Improving a nanobody against an RNA-binding protein from Gammaproteobacteria

The target is an RNA-binding protein from Gammaproteobacteria; the sequence may be only one domain of it.

Target sequence: MKRHHLKIKPDYLKAILDGDKTFEIRKNDRDFQVGDRVHLYDGERYLIIRIKYITDFAQQEGYVVFSFDWIHGGVL

Starting nanobody: QVQLVESGGGLVQAEGSLRLSCLVSGDSGLFNLRGWYRQAPGKQREFVARISMTDSIKYADSVRGRFTISKDNSKKTLYLQMGSLQPEDTAVYYCRLEGSGDYWGQGTQVTVSS

A model of the two together, with the target as the first chain:
């Protein structure tokens, strides 16, 4: 299990927090895998998620889509 | 430990109104979606309404315009104001916190007579 720290635009994090956005699309330069933790930080808030499902189907080469569960969040 | 306790259910005539409350005890944190679900006899539990920590609100189509969700963070309480009630709104209503955990209340019965 790896831990990744990623920046996210504030509007994207808001959509996650609102329950509208349940996925991330990322260049897989970090070898994302199911069970990995991701710390999403938008400059003010963070949300720690765990990757639940990941696929590269229909994505540009080197990109993945993954879904996740929430673990914990806060304000920095 | 986080606990959710619903109140305000009961028997009401069609076209009547009812206000449900959900008291959240324990440290649930701020990072959650707060919602109401309901389950009628013989049916699956269905979404009714939710409000996010950023005050984004969603309703099921069947209740839009008749129900209003709100929260009072200082009282740790989630509300569902139900208006223009119809017999098909009869169900056990559950509050739910989801996000950094997944918590359900015990439910409160709402019965709408014709």
């Amino acid at each position: 299990m790896k831990r990744h720290h990623l920046k996210i635009k504030p509007d994207y994090l808001k959509a996650i927090l609102d329950g509208d956005k349940t996925f991330e699309i990322r260049k897989n330069d970090r070898d994302f895998q199911v069970g990995d933790r991701v710390h999403l930080y938008d400059g003010e808030r963070y949300l720690i998620i765990r990757i639940k499902y990941i696929t590269d189907f229909a994505q540009q080469e080197g990109y993945v889509v993954f879904s996740f569960d929430w673990i914990h969040g806060g304000v920095l | 430990q986080v606990q959710l306790v619903e109140s305000g259910g009961g028997l009401v005539q069609a076209e009547g109104s009812l206000r449900l409350s959900c008291l959240v005890s324990g440290d649930s944190g701020l990072f959650n979606l707060r919602g109401w679900y309901r389950q009628a006899p013989g049916k699956q539990r269905e979404f009714v309404a939710r409000i996010s920590m950023t005050d984004s609100i969603k309703y099921a189509d069947s209740v839009r315009g008749r129900f209003t969700i709100s929260k009072d963070n200082s009282k740790k309480t989630l509300y569902l104001q139900m208006g223009s009630l119809q017999p098909e709104d009869t169900a056990v209503y559950y509050c739910r916190l989801e996000g950094s955990g997944d918590y359900w209340g015990q439910g409160t019965q709402v019965t709408v007579s014709s």

Nothing here was tested in the lab: the structures are computed, and so is every statement about how well a mutant binds.

1. The first mutation was G99K, in CDR3 (residues are counted straight along each chain). It is predicted to be advantageous, a plain gain over the starting design. Gly99 had only slight contact with the target's Trp70, a strand residue. Lys99 lies against that ring, and the neighboring binder residue Ser100 picks up a side-chain hydrogen bond to the backbone of the target's Ile71. Glycine has no side chain to offer, so the likely benefit is the surface that lysine's long chain lays over the tryptophan. G99K was carried forward as the best design so far.

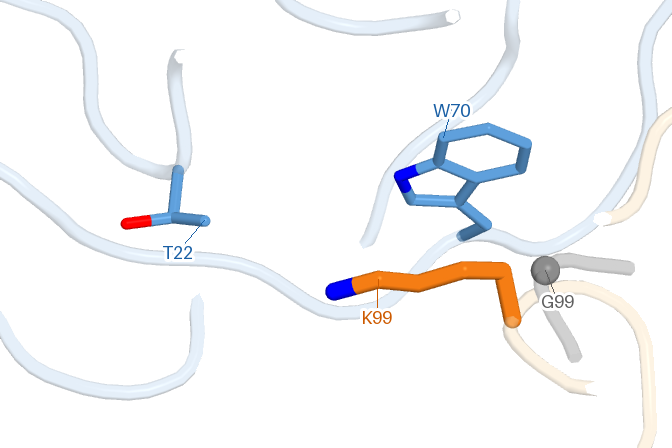
Close-up of G99K near the target's Thr22 and Trp70, with the old side chain in gray, the new one in orange and the target's residues in blue. In every panel, a dashed line is a polar contact in that particular model; only those that persist from model to model count as bonds in the text.

2. The next mutant combined M53F in CDR2 with K99Y in CDR3. The model expects it to bind far worse than the best design so far, which stayed as it was. Met53 had been touching the target's Leu17, and Phe53 makes no steady contact with the target at all. Tyr99 leaves Trp70 and turns to His72, where it makes both a hydrogen bond and a packing contact. Leu30, Phe31 and Ser100 gain some packing, but Ser100 loses its hydrogen bond to Ile71. The loss of the Met53 contact may matter, since a flexible methionine can fit where a rigid ring cannot, but the two mutations were made together and can't be told apart here.

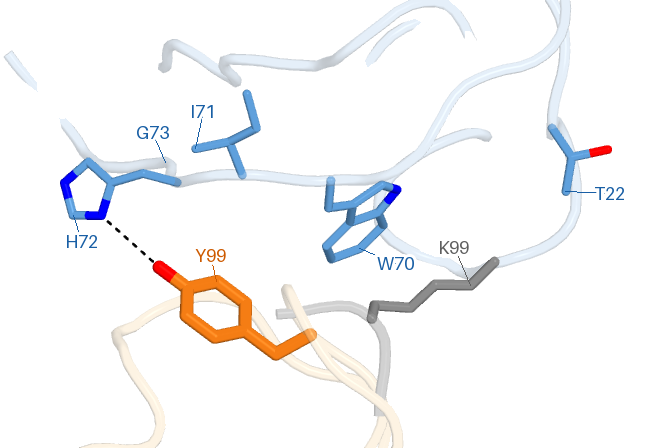
Close-up of K99Y near the target's Trp70, Ile71 and His72.

3. T54R, a single mutation in CDR2, came next. A large loss in affinity is predicted, so the best design so far was kept. Thr54 sits over the target's helix, touching Lys14 and hydrogen bonding to Asp18. With arginine there, the model could not settle on a reliable placement for the binder, so there are no new contacts to read. One plausible reason is charge: arginine brings a second positive group close to Lys14, and it is much larger than threonine.

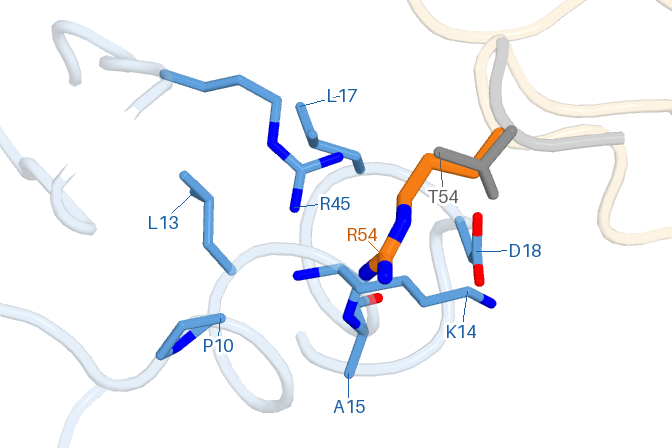
Close-up of T54R, laid onto the earlier design's pose, near the target's Lys14, Leu17 and Asp18.

4. This mutant carried F31L and N32R, neighbors in CDR1. It is predicted to be much less likely to bind than the best design so far, which did not change. Phe31 had covered Leu17, Gly73 and Gly74 of the target; Leu31 shifts to Trp70, His72 and Gly73. Asn32 had brushed Trp70, while Arg32 finds no lasting partner. Thr54 also loses its contact with Lys14. A long charged side chain with nothing to pair with is a likely cost, though the change at 31 may share the blame.

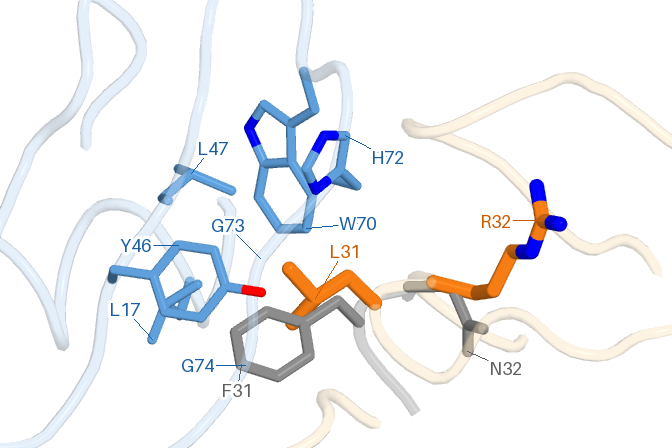
Close-up of F31L and N32R near the target's Leu17, Trp70, His72 and Gly73.

5. F31A in CDR1 was paired with S100A in CDR3. Predicted affinity increases plainly, and this mutant became the best design so far. On paper it gives up a good deal: the aromatic contacts of Phe31 with Leu17 and Gly74, and Ser100's hydrogen bond to Ile71. In return, Leu30 and Ala31 each form a backbone-to-backbone hydrogen bond with the target's Gly73, and Met53 reaches Arg45 and Gly74. Ala100 only grazes Trp70, Ile71 and His72. A smaller residue at 31 may let the loop sit closer to the strand, but the pair was never split, so neither mutation can claim the gain.

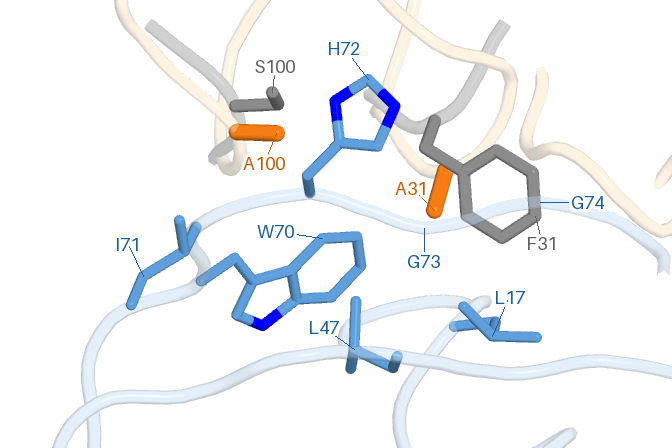
Close-up of F31A and S100A near the target's Trp70, Ile71, His72 and Gly73.

6. T54E returned to CDR2. The mutation is predicted to be strongly damaging, and the best design so far stood. By now Thr54 was touching both Lys14 and Leu17 and hydrogen bonding to Asp18. Glu54 drops all of that and forms a salt bridge with the target's Arg45 instead. The new salt bridge evidently doesn't compensate in the model, perhaps because a negative side chain is poorly suited to a spot beside Asp18.

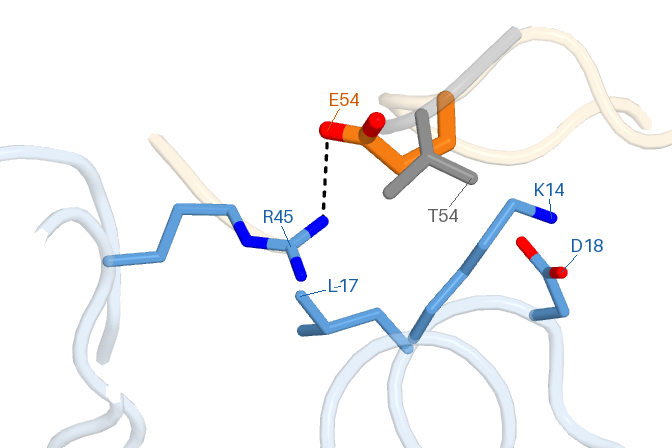
Close-up of T54E near the target's Lys14, Leu17, Asp18 and Arg45.

7. A100Y put a large aromatic residue in CDR3. By the model it binds far worse, so the best design so far was retained. The contacts alone would not suggest this: where Ala100 made only light contact with the strand, Tyr100 packs against Ile71 and His72 and hydrogen bonds to the backbone of Gly73. The contacts don't explain the loss; the sheer size of tyrosine at this position is one possible cause.

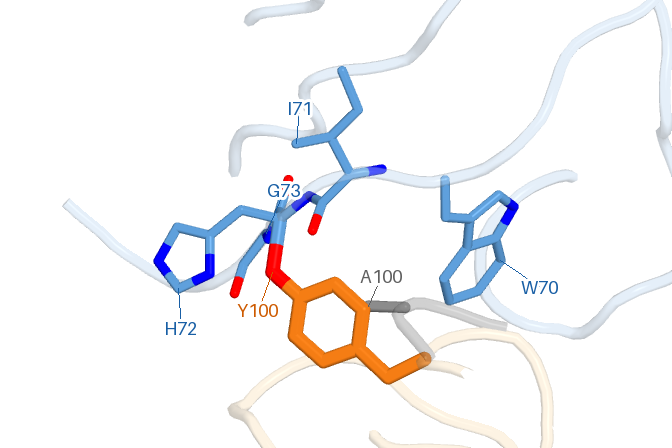
Close-up of A100Y near the target's Trp70, Ile71, His72 and Gly73.

8. T54V is the most informative change at position 54, because valine is close to threonine in size and shape but has no hydroxyl. A large predicted loss followed, and the best design so far was unchanged. Val54 still touches Lys14 and adds Arg45, yet the hydrogen bond to Asp18 is gone, as is the contact with Leu17. Ser56 picks up hydrogen bonds to Lys14 and Asp18, without rescuing the prediction. The likeliest reading is that the hydroxyl facing Asp18 is what this position needs.

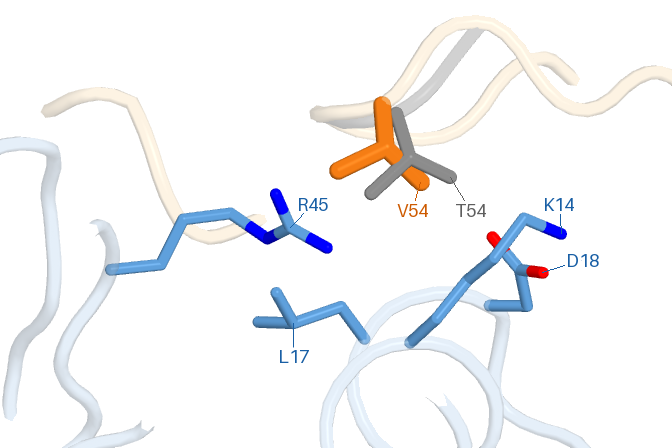
Close-up of T54V near the target's Lys14, Leu17, Asp18 and Arg45.

9. S28G and G29A, side by side in CDR1, were tried together. They are predicted to be tolerated, with binding about the same, so the best design so far was not replaced. Both residues only skim the target around His72 and Gly73, which fits a small effect. The model does show the backbone hydrogen bonds of Leu30 and Ala31 to Gly73 disappearing, along with Leu33's contact with Asp18, while Ala100 gains contact with Trp70. Why those losses cost so little is not clear from the contacts.

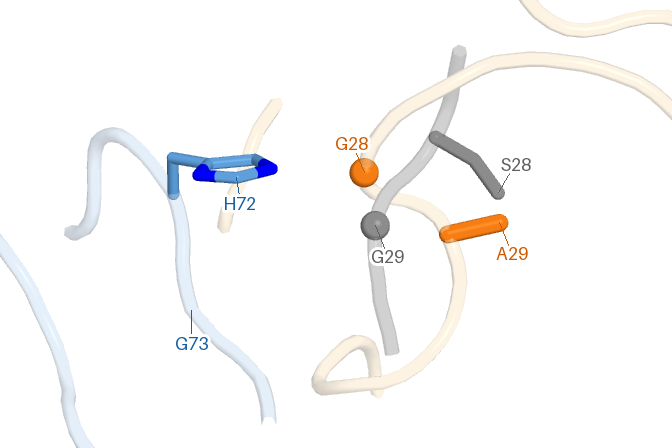
Close-up of S28G and G29A near the target's His72 and Gly73.

10. G29S and N32R, again both in CDR1, made up the next mutant. The model predicts much weaker binding, and the best design so far remained in place. Gly29 and Asn32 had only light contacts, with His72 and Gly73 for the first and Trp70 for the second. The mutant's placement on the target is uncertain, so its contacts can't be read. This is the second pairing with N32R to fare badly, which makes a bulky positive charge at 32 a suspect, though never one tested alone.

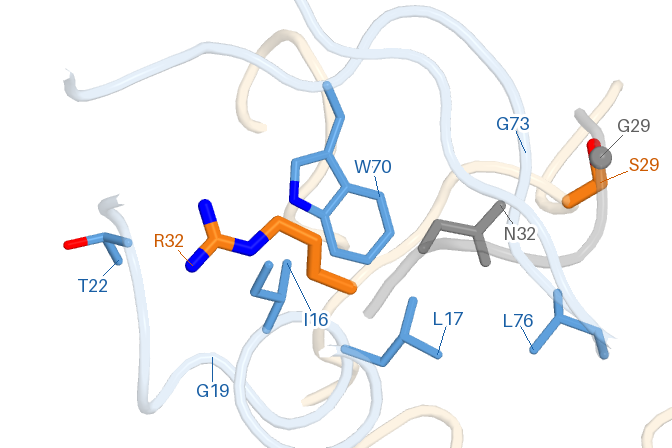
Close-up of N32R and G29S near the target's Leu17, Trp70 and Gly73.

11. R50K was a single, conservative swap in CDR2. Predicted affinity is essentially level, and the best design so far was kept. Arg50 had been hydrogen bonding to the backbone of Asp18, whereas Lys50 shows no steady contact. Lysine keeps the positive charge near the acidic Asp18 and Asp20, which may be why the lost hydrogen bond goes almost unnoticed.

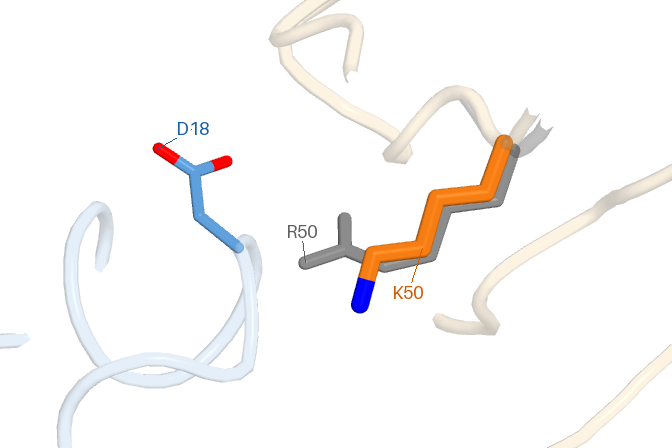
Close-up of R50K near the target's Asp18.

12. L30F in CDR1 was combined with S52G in CDR2. The mutant is predicted to bind far worse, leaving the best design so far as it was. Phe30 packs against Gly73 and Gly74, but the backbone hydrogen bonds from both 30 and 31 to Gly73 are lost. Ser52 had hydrogen bonded to Asp18 and packed against it; Gly52 merely skirts Leu17 and Asp18. Arg50 gains a salt bridge with Asp20, which isn't enough. Glycine has no hydroxyl to offer Asp18, a likely part of the loss, but this mutant can't say how large a part.

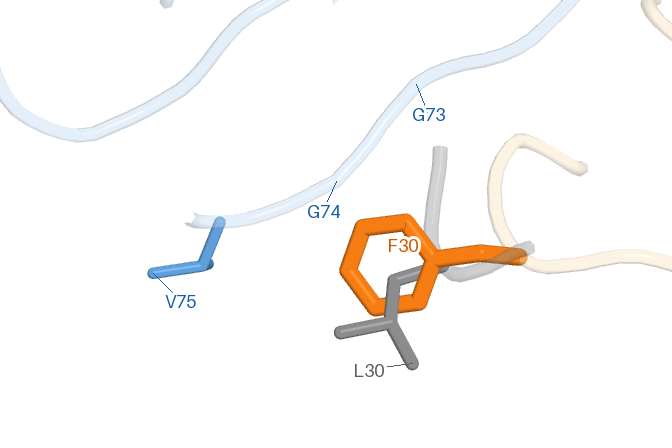
Close-up of L30F near the target's Gly73, Gly74 and Val75.

13. L30V and L33E altered two CDR1 leucines at once. A large loss is predicted, and the best design so far held. Leu30 had contributed its backbone hydrogen bond to Gly73, and Leu33 had rested against Asp18. No trustworthy placement came out for the mutant. Glutamate at 33 would set a negative charge beside Asp18, so repulsion is a reasonable guess, with the effect of L30V unknown.

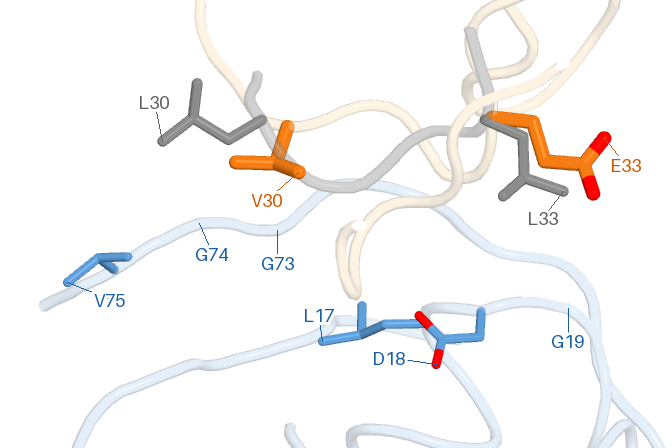
Close-up of L30V and L33E, laid onto the earlier design's pose, near the target's Asp18, Gly19 and Gly73.

14. L30F was then made alone. It is predicted to be damaging, a plain loss though not as severe as when it was joined with S52G, and the best design so far was not displaced. Phe30 lies only lightly along Gly73 and Gly74, and the backbone hydrogen bonds of residues 30 and 31 to Gly73 vanish. The larger ring probably disturbs how the loop meets the strand. The comparison also hints that S52G did harm of its own.

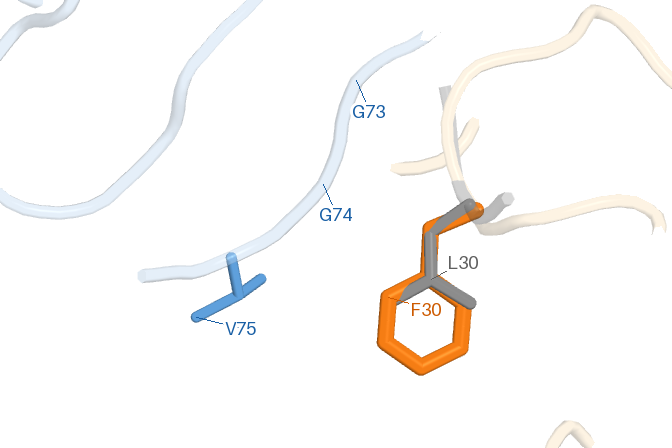
Close-up of L30F near the target's Gly73, Gly74 and Val75.

15. A31N in CDR1 was joined with K99F in CDR3. The model rates this mutant far less likely to bind, so the best design so far carried on. Ala31 had been held to Gly73 through its backbone, and Lys99 had covered Trp70. The mutant's position on the target is unreliable, so there is no view of what replaced those contacts. As with K99Y, an aromatic residue at 99 came with a large predicted loss, and again a second mutation clouds the cause.

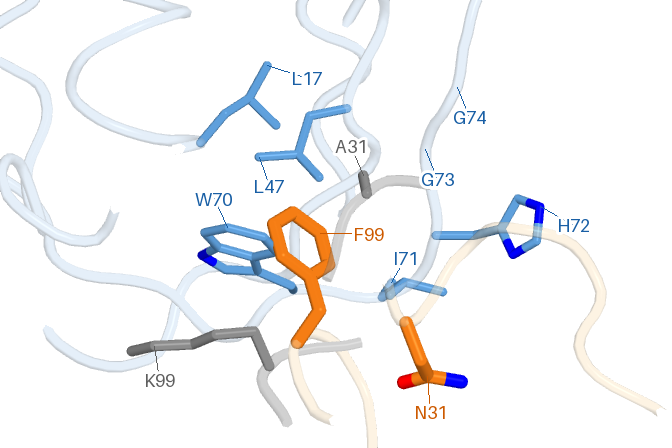
Close-up of K99F and A31N, laid onto the earlier design's pose, near the target's Trp70, His72 and Gly73.

16. S56D in CDR2 and A100P in CDR3 were introduced together. The pair is predicted to be advantageous, a plain gain, and it became the best design so far. Asp56 keeps Ser56's contact with Asp18 but puts a negative charge near Asp18 and Asp20, which should not help by itself. Pro100 packs against Trp70, where Ala100 had only light contact, and Asp27 gains a hydrogen bond to His72. The proline contact is the more natural explanation, since a compact nonpolar ring suits a tryptophan surface, but the two mutations were not separated.

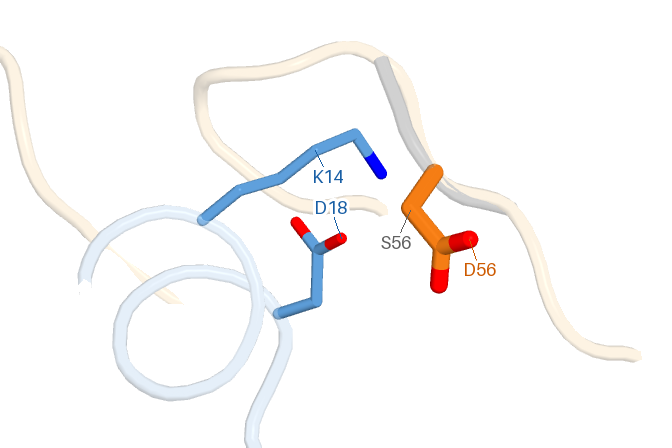
Close-up of S56D near the target's Lys14 and Asp18.

17. L30F and L33T changed the same two CDR1 leucines again. Predicted affinity falls sharply, and the best design so far was untouched. Leu30 had its backbone hydrogen bond to Gly73, and Leu33 lay lightly among Leu17, Asp18, Gly19 and Trp70. The model gives no dependable placement for the mutant. L30F was already a predicted loss alone; threonine offers less nonpolar surface than leucine, which may add to it.

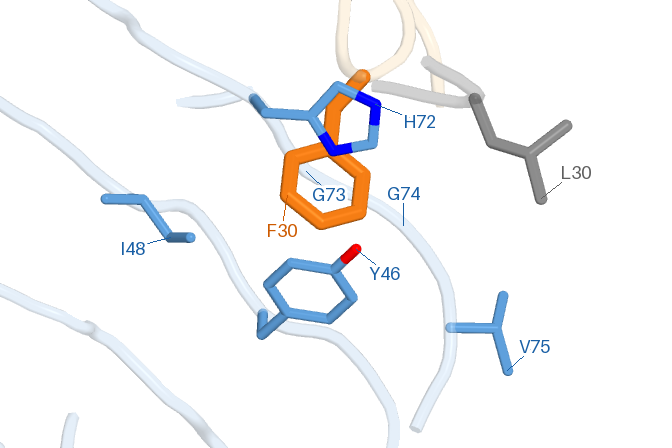
Close-up of L30F, laid onto the earlier design's pose, near the target's His72, Gly73 and Gly74.

18. A31Y in CDR1 was paired with D56N in CDR2. This mutant is predicted to bind far worse, and the best design so far was kept. Tyr31 touches Leu17, Arg45, Gly73 and Gly74 and hydrogen bonds to the backbone of Gly74, while Asn56 still packs against Asp18 without the negative charge. Yet the backbone hydrogen bonds of residues 30 and 31 to Gly73 are lost, as are Asp27's bond to His72 and Met53's contact with Leu17. Restoring bulk at 31 may push the loop out of place, though D56N could contribute.

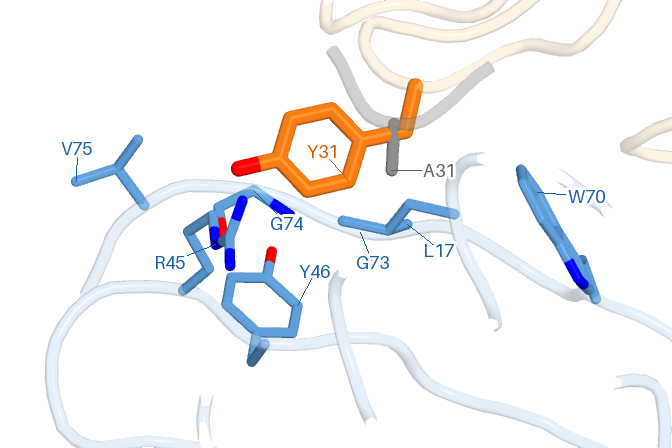
Close-up of A31Y near the target's Leu17, Arg45, Gly73 and Gly74.

The overall best is therefore the mutant with S56D and A100P, which also carries G99K and F31A. It differs from the starting design at positions 31, 56, 99 and 100, and is predicted to bind far better.

Final nanobody: QVQLVESGGGLVQAEGSLRLSCLVSGDSGLANLRGWYRQAPGKQREFVARISMTDDIKYADSVRGRFTISKDNSKKTLYLQMGSLQPEDTAVYYCRLEKPGDYWGQGTQVTVSS

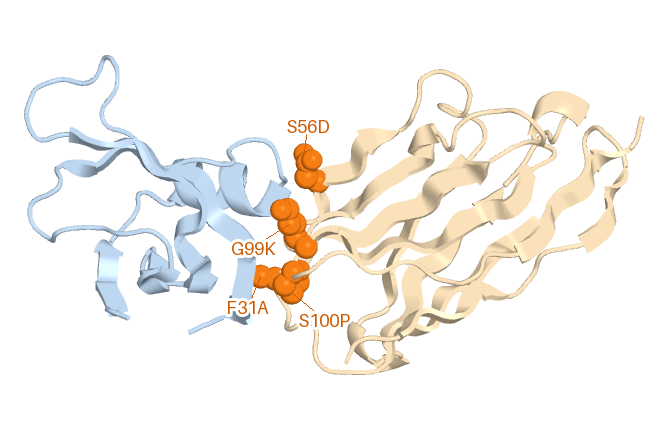
The whole final complex, with the target in pale blue, the binder in pale orange and the side chains that differ from the start as orange spheres.

What does this target want from a binder? The predictions favor a polar CDR2 over the acidic end of the target's helix. The clearest case is Thr54: arginine, glutamate and valine each brought a large predicted loss on their own, so a small side chain with a hydroxyl for Asp18 looks best. Ser52 appears to play a similar part, on less direct evidence. Position 50 seems to need only a positive charge, as lysine did about as well as arginine, and Lys58, never varied, pairs with Asp20. Met53 is probably worth keeping.

Against the strand, the predictions favor a CDR1 loop that keeps its backbone close to Gly73. That means leucine at 30, where phenylalanine alone was a predicted loss, and probably alanine at 31 and leucine at 33, though those were only changed alongside other residues. In CDR3, Lys99 and Pro100 cover Trp70; lysine at 99 was a clear predicted gain over glycine, while proline's share of its gain is unproven. The things to avoid are tyrosine at 100, probably arginine at 32, and the assumption that more contacts mean better binding: several mutants gained contacts and were still predicted to bind far worse.